The starting design was a nanobody (VHH) of 116 residues, modelled against a bacterial BrnT family toxin. All three CDRs and part of the framework lay across a surface made of target strands, loops and a C-terminal helix. Structures and outcomes alike were computed, so every comparison rests on a prediction and none on an assay.

Target sequence: MEIEWDNAKRTTTLEQRGLDFADVALIDWDVALTIEDSRNSYGETRFVTLAPIHNRLCVIAWCYRGDNLRVISLRKANKREQLLYGKS

Starting nanobody: EVQLVESGGGLVQPGRSLTLSCAASGFTVSDLVLGWYRQAPGKQRELVAAIAGSNTRYADSVKGRFTISRDNAKNSIYLQMNSLRPEDTALYYCAALDVARDELYWGQGTQVTVSS

Co-folded model of the target and the binder:
């Protein structure tokens, strides 16, 4: 499964948040928590994943594009998300 | 209105098993990150287990002894606790996180006491 993104969004997220969409490839999906976003306002099925990247818990919004994982957004987890994910 | 109601706590002997249940209303458990937490007297509240989709996570102190599961038809999650020890004595809370709305919900807790 390949990972894709919008290049302008990748650049903006890296500049504004210090987070690189390309680092989603580093996720260990065995320790990830993934939920389906049940809100149908997007016209497509979206997922939210809590997983560490570079030892920091992140929240990844993504969807399928064919056989690819398309990264929609990437941010650091807030305190409530860190609490539910737990510490390793 | 979102509600979480825990049940199944009680007094059990060391080495025995107990199943905790958490019934949810006002949302669908399959759409949430859910978990069990516990708090022993004089201790901080700690994560025991979490579940989202088919993914689970466990605290190191309970790995291999406890199992979290979800029953979407009953809108409930469970914690199967095997090989119970006195140090598992705590008030056990169900928690649910709605990531999209950034809302965390807690139940009122159910007491588990492991003692001879």
């Amino acid at each position: 499964m390949e990972i894709e993104w919008d290049n302008a969004k990748r650049t903006t997220t890296l500049e504004q948040r210090g987070l690189d969409f390309a680092d989603v490839a580093l996720i260990d999906w065995d320790v990830a928590l993934t939920i389906e976003d049940s809100r149908n306002s997007y016209g497509e099925t979206r997922f939210v994943t809590l997983a560490p990247i570079h030892n920091r818990l992140c929240v990844i919004a993504w969807c399928y594009r064919g056989d690819n994982l398309r990264v929609i957004s990437l941010r650091k987890a807030n305190k409530r998300e860190q609490l539910l994910y737990g510490k390793s | 209105e979102v509600q979480l109601v825990e049940s199944g706590g009680g007094l059990v002997q060391p080495g025995r098993s107990l199943t905790l249940s958490c019934a949810a209303s006002g949302f669908t458990v399959s759409d949430l990150v859910l978990g069990w937490y516990r708090q022993a007297p004089g201790k901080q509240r700690e994560l025991v287990a979490a579940i989202a989709g088919s993914n689970t996570r466990y605290a190191d102190s309970v790995k291999g002894r406890f199992t979290i599961s979800r029953d979407n038809a009953k809108n409930s999650i469970y914690l199967q606790m095997n090989s119970l020890r006195p140090e598992d004595t705590a008030l056990y809370y169900c928690a649910a996180l709605d990531v999209a709305r950034d809302e965390l919900y807690w139940g009122q807790g159910t007491q588990v006491t492991v003692s001879s």

Residues are numbered sequentially along each chain, without an antibody scheme. In the binder's CDR1, Asp31 hydrogen-bonded to target Ser38, and Val33 rested against target Ile35 and Leu84. In CDR2, Ala52, Asn55 and Arg57 gathered around target Leu33. In CDR3, Val99 met target Ile35, Leu97 and Leu104 lay along the helix, and Asp102 formed a salt bridge with target Arg80. Framework Tyr37 hydrogen-bonded to the backbone of target Leu83 and Leu84. Each variant was made from the running best, initially this design, and compared with it.

## Variant 1: D31T + A50I

Binder Asp31 had bonded to target Ser38, while Ala50 had only grazed target Leu33 and Leu84. With the running best as the baseline, D31T + A50I kept predicted affinity about level and was not retained. Thr31 made only faint contacts, whereas Ile50 settled against target Leu33 and Tyr85. Binder Tyr37 and Arg57 each lost a hydrogen bond, so gains and losses may have cancelled.

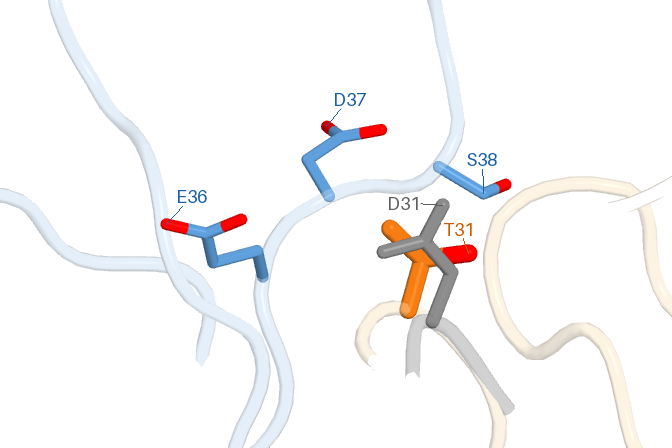
D31T is shown with the old side chain in gray, the new one in orange, and target Glu36, Asp37 and Ser38 in blue. In every panel, a dashed line is a polar contact in that particular model; the text follows the consensus of the predictions, so the two can differ.

## Variant 2: N55Y + R57W

In CDR2, Asn55 had bonded to the backbone of target Thr34, and Arg57 to both the backbone and side chain of target Tyr85. The predicted effect of N55Y + R57W on binding was strongly negative. The nanobody could not be placed reliably, leaving no contacts to interpret. Two aromatic rings may have disrupted the loop's polar attachments, though their effects were not separated.

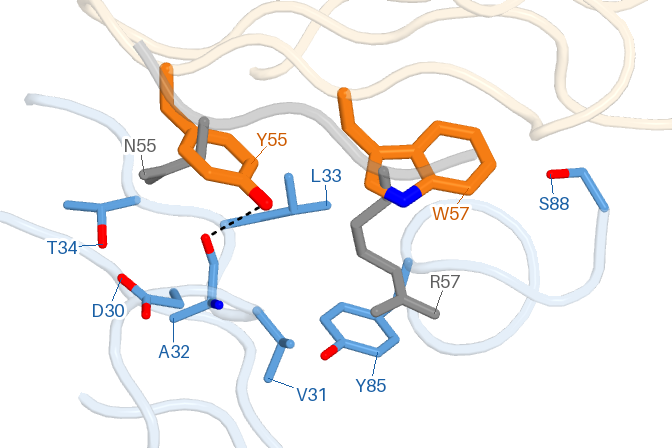
N55Y + R57W is shown near target Ala32, Leu33, Thr34 and Tyr85.

## Variant 3: G53F + L97V

Gly53 in CDR2 had brushed target Thr34, and Leu97 in CDR3 had lain against target Arg80, Glu81 and Leu84. G53F + L97V in the binder was predicted to weaken binding greatly. No dependable arrangement of the complex emerged. Crowding at the former glycine and reduced coverage of the helix were both plausible causes.

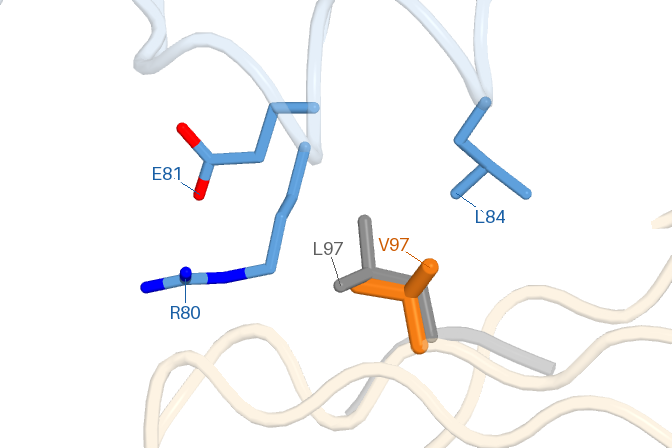
L97V is shown beside target Arg80, Glu81 and Leu84.

## Variant 4: R57K

Besides its hydrogen bonds, binder Arg57 had packed against target Leu33 and Tyr85. Relative to the running best, R57K left predicted affinity near baseline, and arginine was kept. Lysine preserved the packing and backbone bond with Tyr85, but lost the side-chain bond and the Leu33 contact. A long, positively charged donor apparently sufficed in this background.

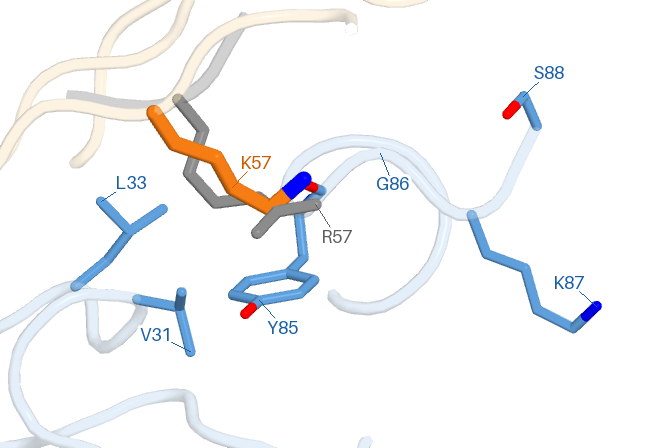
R57K is shown with target Leu33, Tyr85 and Lys87.

## Variant 5: D31Y

This replacement removed the CDR1 aspartate that had bonded to target Ser38. The computed effect of D31Y on binding was positive, and the variant became the running best. Tyr31 leaned on target Arg39, which left binder Ala100 and gained a salt bridge with binder Asp98. The ring contact and charge pair probably outweighed both the lost bond and the new proximity of Arg39 to the like-charged binder Arg101.

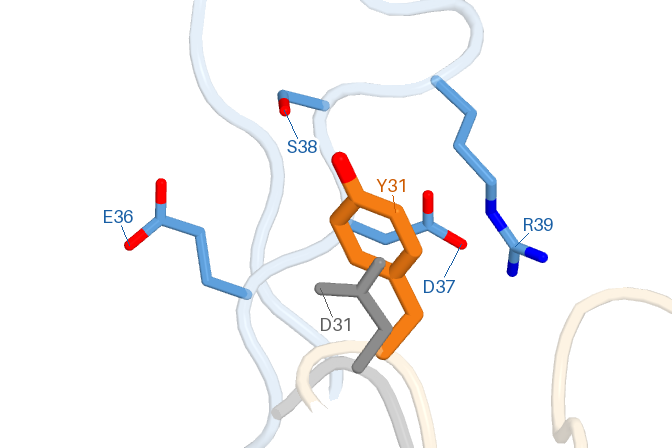
D31Y is shown alongside target Glu36, Asp37, Ser38 and Arg39.

## Variant 6: S30F

Ser30 in CDR1 had scarcely reached target Glu36. S30F in the binder left predicted binding much as it was and was not carried forward. The phenylalanine did pack against Glu36, but a nonpolar ring presumably gained little from a charged partner.

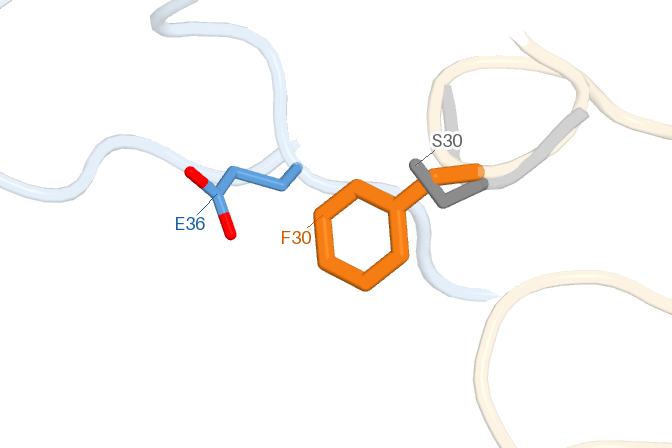
S30F is shown next to target Glu36.

## Variant 7: N55D

Binder Asn55 had touched target Ala32 and Leu33 and bonded to the Thr34 backbone. Against the running best, N55D raised predicted affinity and was carried forward with Tyr31. Aspartate made the same contacts, so these did not explain the gain. One possibility is that its carboxylate accepted the backbone hydrogen bond more favorably than the amide had.

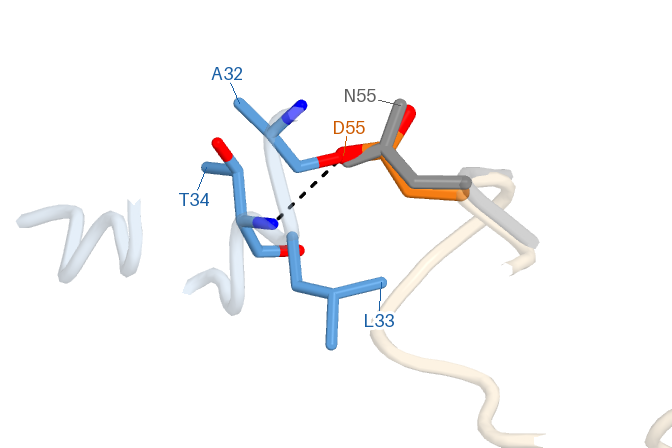
N55D is shown with target Ala32, Leu33 and Thr34.

## Variant 8: R57W

Binder Arg57 now bonded to the backbones of target Val31, Tyr85 and Lys87, as well as to the Tyr85 side chain. The effect of R57W on modelled binding was strongly negative. Tryptophan rested only on target Gly86 and made none of those bonds. Its rigid ring, with a single donor, probably could not substitute for a guanidinium group reaching several acceptors.

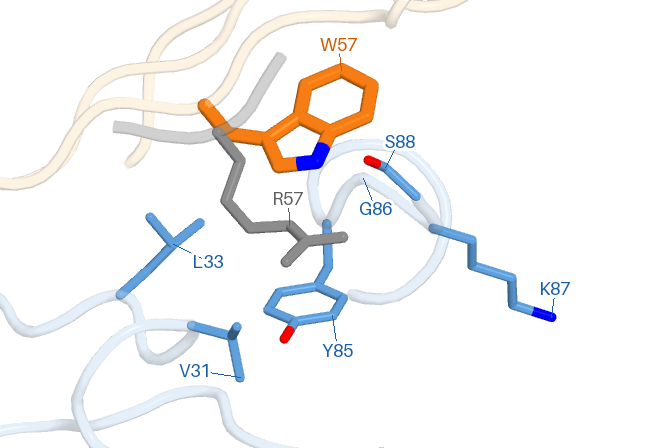
R57W is shown among target Val31, Tyr85, Gly86 and Lys87.

## Variant 9: Y31D

Binder Tyr31, which had lain against target Arg39, was returned to aspartate. Y31D was predicted to weaken binding. The hydrogen bond to target Ser38 reappeared, but the salt bridge between binder Asp98 and Arg39 was lost. This supported the inference that engaging Arg39 was worth more than bonding to Ser38.

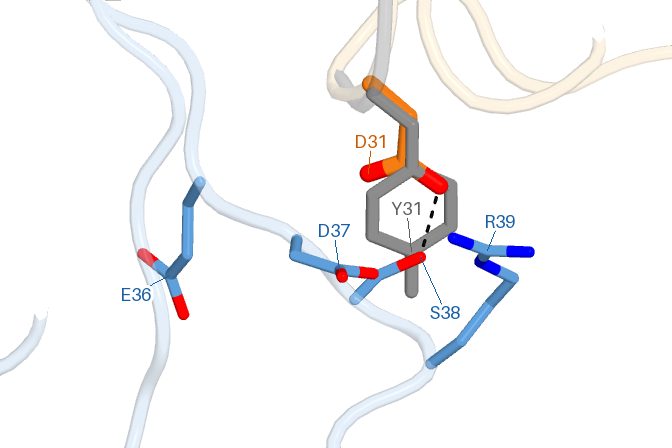
Y31D is shown beside target Ser38 and Arg39.

## Variant 10: V99N

Val99 in CDR3 had nestled against target Ile35, Val48 and Glu81. With the running best as the baseline, V99N sharply lowered predicted affinity. Asparagine bonded to Glu81 but gave up the nonpolar packing, and binder Tyr31 and Asp98 both lost hold of target Arg39. An amide seemed poorly suited to this largely hydrophobic patch.

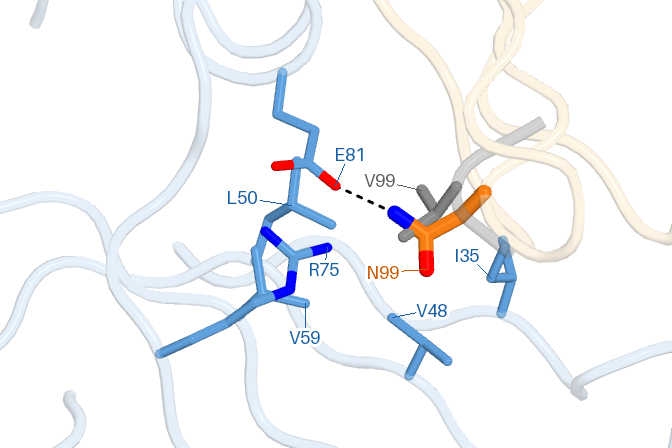
V99N is shown with target Ile35, Val48 and Glu81.

## Variant 11: V99F

The same valine, in contact with target Ile35, Val48 and Glu81, was next exchanged for phenylalanine. The predicted effect of V99F on binding was strongly negative. The ring kept all three partners, but binder Tyr31 parted from target Arg39, and binder Leu97 from target Arg80. The extra bulk probably displaced neighboring residues, suggesting that size mattered here as well as hydrophobicity.

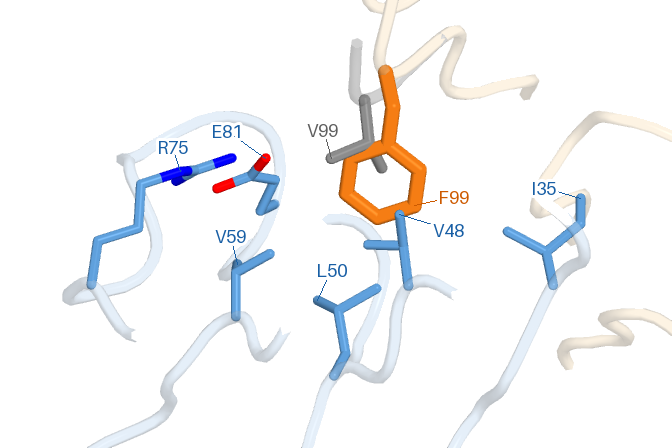
V99F is shown near target Ile35, Val48, Leu50 and Glu81.

## Variant 12: Y31D + V33I

In CDR1, Tyr31 had contacted target Arg39, and Val33 had contacted target Ile35 and Leu84. Y31D + V33I in the binder weakened computed binding. Ile33 additionally reached target Leu50, but binder Asp98 again lost its salt bridge. The outcome resembled that of Y31D alone, so isoleucine evidently did not compensate for removing the tyrosine.

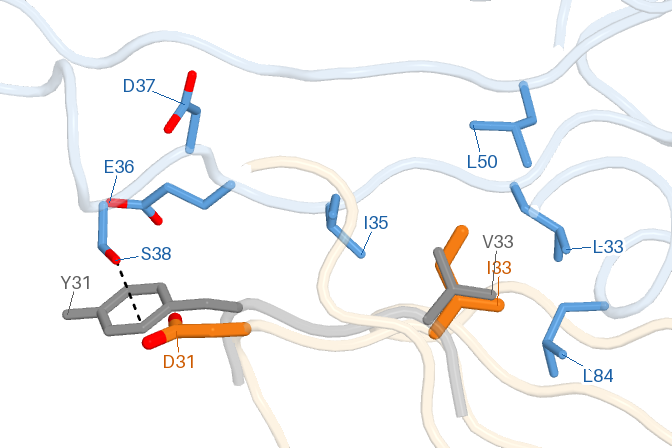
Y31D + V33I is shown with target Ile35, Ser38, Leu50 and Leu84.

## Variant 13: V33I + A50S

Binder Val33 had rested on target Ile35 and Leu84, while Ala50 had made only glancing contact with target Leu33 and Leu84. Compared with the running best, V33I + A50S raised predicted affinity, and both replacements were retained. Ile33 packed against target Leu50 and Leu84, and Ser50 touched Leu84 and bonded to its backbone. Nonpolar packing and a small donor may have secured Leu84 together, although neither replacement was tested alone.

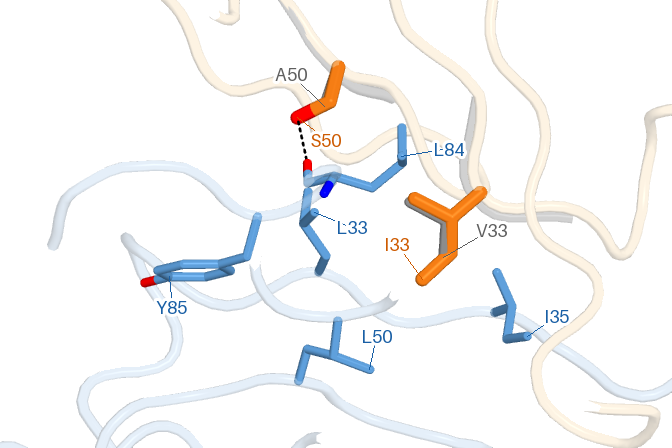
V33I + A50S is shown among target Leu33, Ile35, Leu50 and Leu84.

## Variant 14: I33F + D55L

Binder Ile33 had met target Leu50 and Leu84, and Asp55 had bonded to the backbone of target Thr34. The modelled effect of I33F + D55L on binding was strongly negative. Both new side chains touched more hydrophobic residues, yet the Thr34 bond disappeared, as did the bond from binder Arg57 to target Lys87. Lost hydrogen bonds, crowding by Phe33, or both may have outweighed the broader contact.

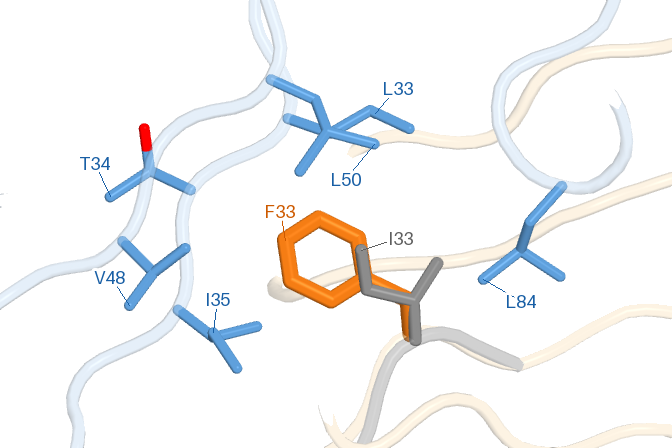
I33F is shown with target Leu33, Ile35, Val48, Leu50 and Leu84.

## Variant 15: R57A

Binder Arg57 had linked the backbones of target Val31, Tyr85 and Lys87. R57A was predicted to weaken binding severely. Alanine touched target Gly86 and Lys87, and binder Gly53 and Thr56 gained hydrogen bonds through their backbones. These apparently could not replace the arginine network, which neither a small side chain nor a bulky aromatic one had reproduced.

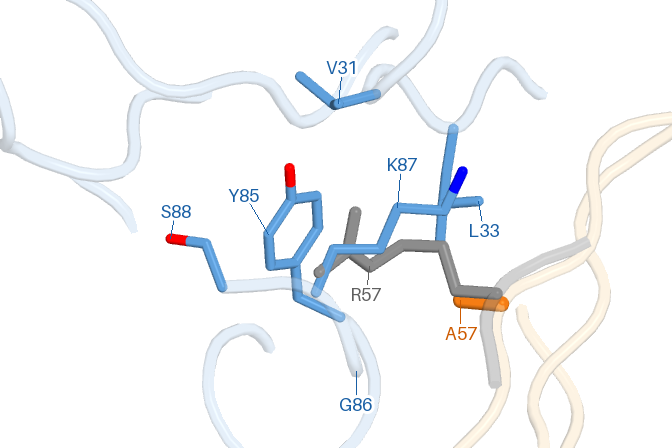
R57A is shown near target Val31, Tyr85, Gly86 and Lys87.

## Variant 16: S50Y + D98T

Binder Ser50 had bonded to the backbone of target Leu84, and Asp98 had paired with target Arg39. Against the running best, S50Y + D98T greatly lowered predicted affinity. The model gave no trustworthy placement of the binder. Tyrosine may have been too large beside the helix, and threonine could not supply a salt bridge, but their shares of the loss remained unknown.

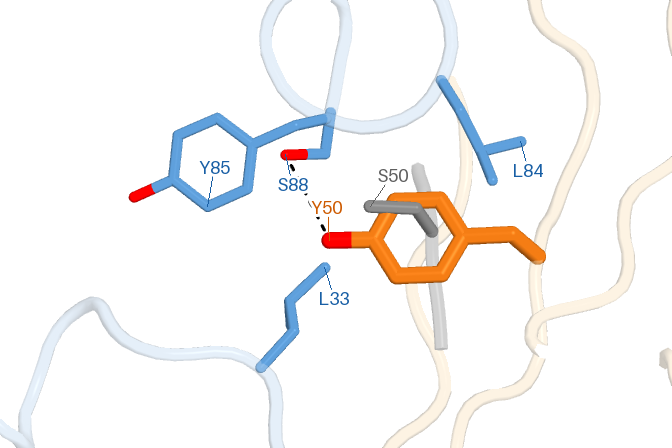
S50Y is shown with target Leu33, Leu84, Tyr85 and Ser88.

## Variant 17: S50K

Here binder Ser50, seated against target Leu84, was replaced on its own. The computed effect of S50K on binding was strongly negative, and the geometry of the complex was too uncertain to assign contacts. Since alanine, serine and isoleucine had all been accommodated, lysine's length and charge were the likely difficulty among these nonpolar neighbors.

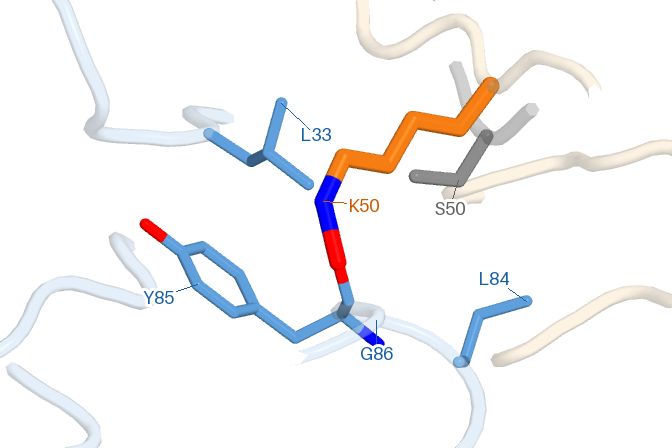
S50K is shown beside target Leu33, Leu84, Tyr85 and Gly86.

## The resulting design and the target's preferences

The best design overall was variant 13, which carried D31Y + V33I + A50S + N55D. It was predicted to bind far better than the starting nanobody, and its interface was modelled with confidence.

Final sequence: EVQLVESGGGLVQPGRSLTLSCAASGFTVSYLILGWYRQAPGKQRELVASIAGSDTRYADSVKGRFTISRDNAKNSIYLQMNSLRPEDTALYYCAALDVARDELYWGQGTQVTVSS

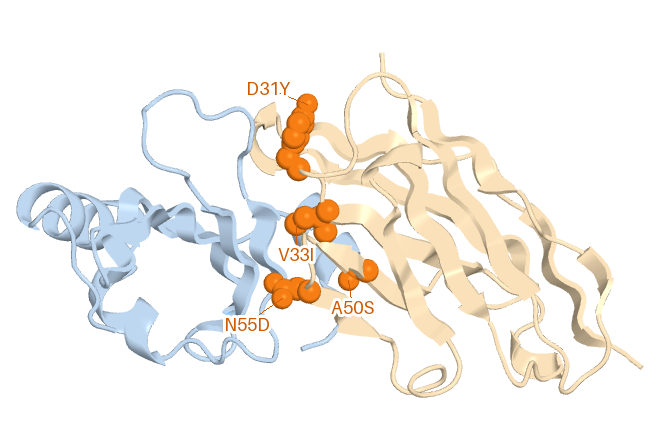
The whole final complex is shown with the target in pale blue, the binder in pale orange, and the side chains that differ from the start as orange spheres.

The predictions favored moderately sized aliphatic side chains against the target's hydrophobic surface, with binder Ile33 on target Leu50 and Leu84, and binder Val99 on target Ile35. Around these, they favored polar binder residues that reached the target backbone: Ser50 to Leu84, Asp55 to Thr34, and Arg57 to Val31, Tyr85 and Lys87. Lysine served about equally at position 57, though it was tried only in the starting background. Target Arg39 was best engaged by binder Tyr31 together with the acidic Asp98. Binder Tyr37, Leu97, Asp102 and Leu104 covered the helix, but their individual contributions were not isolated.

The predictions argued against asparagine or phenylalanine at binder position 99, lysine at 50, aspartate at 31, and removal of the long cationic donor at 57. Aromatic residues at 33, 50, 53 and 55, and leucine at 55, were also suspect, although they appeared only in paired replacements. Overall, the modelled target favored closely fitted side chains and preserved backbone hydrogen bonds over added hydrophobic bulk.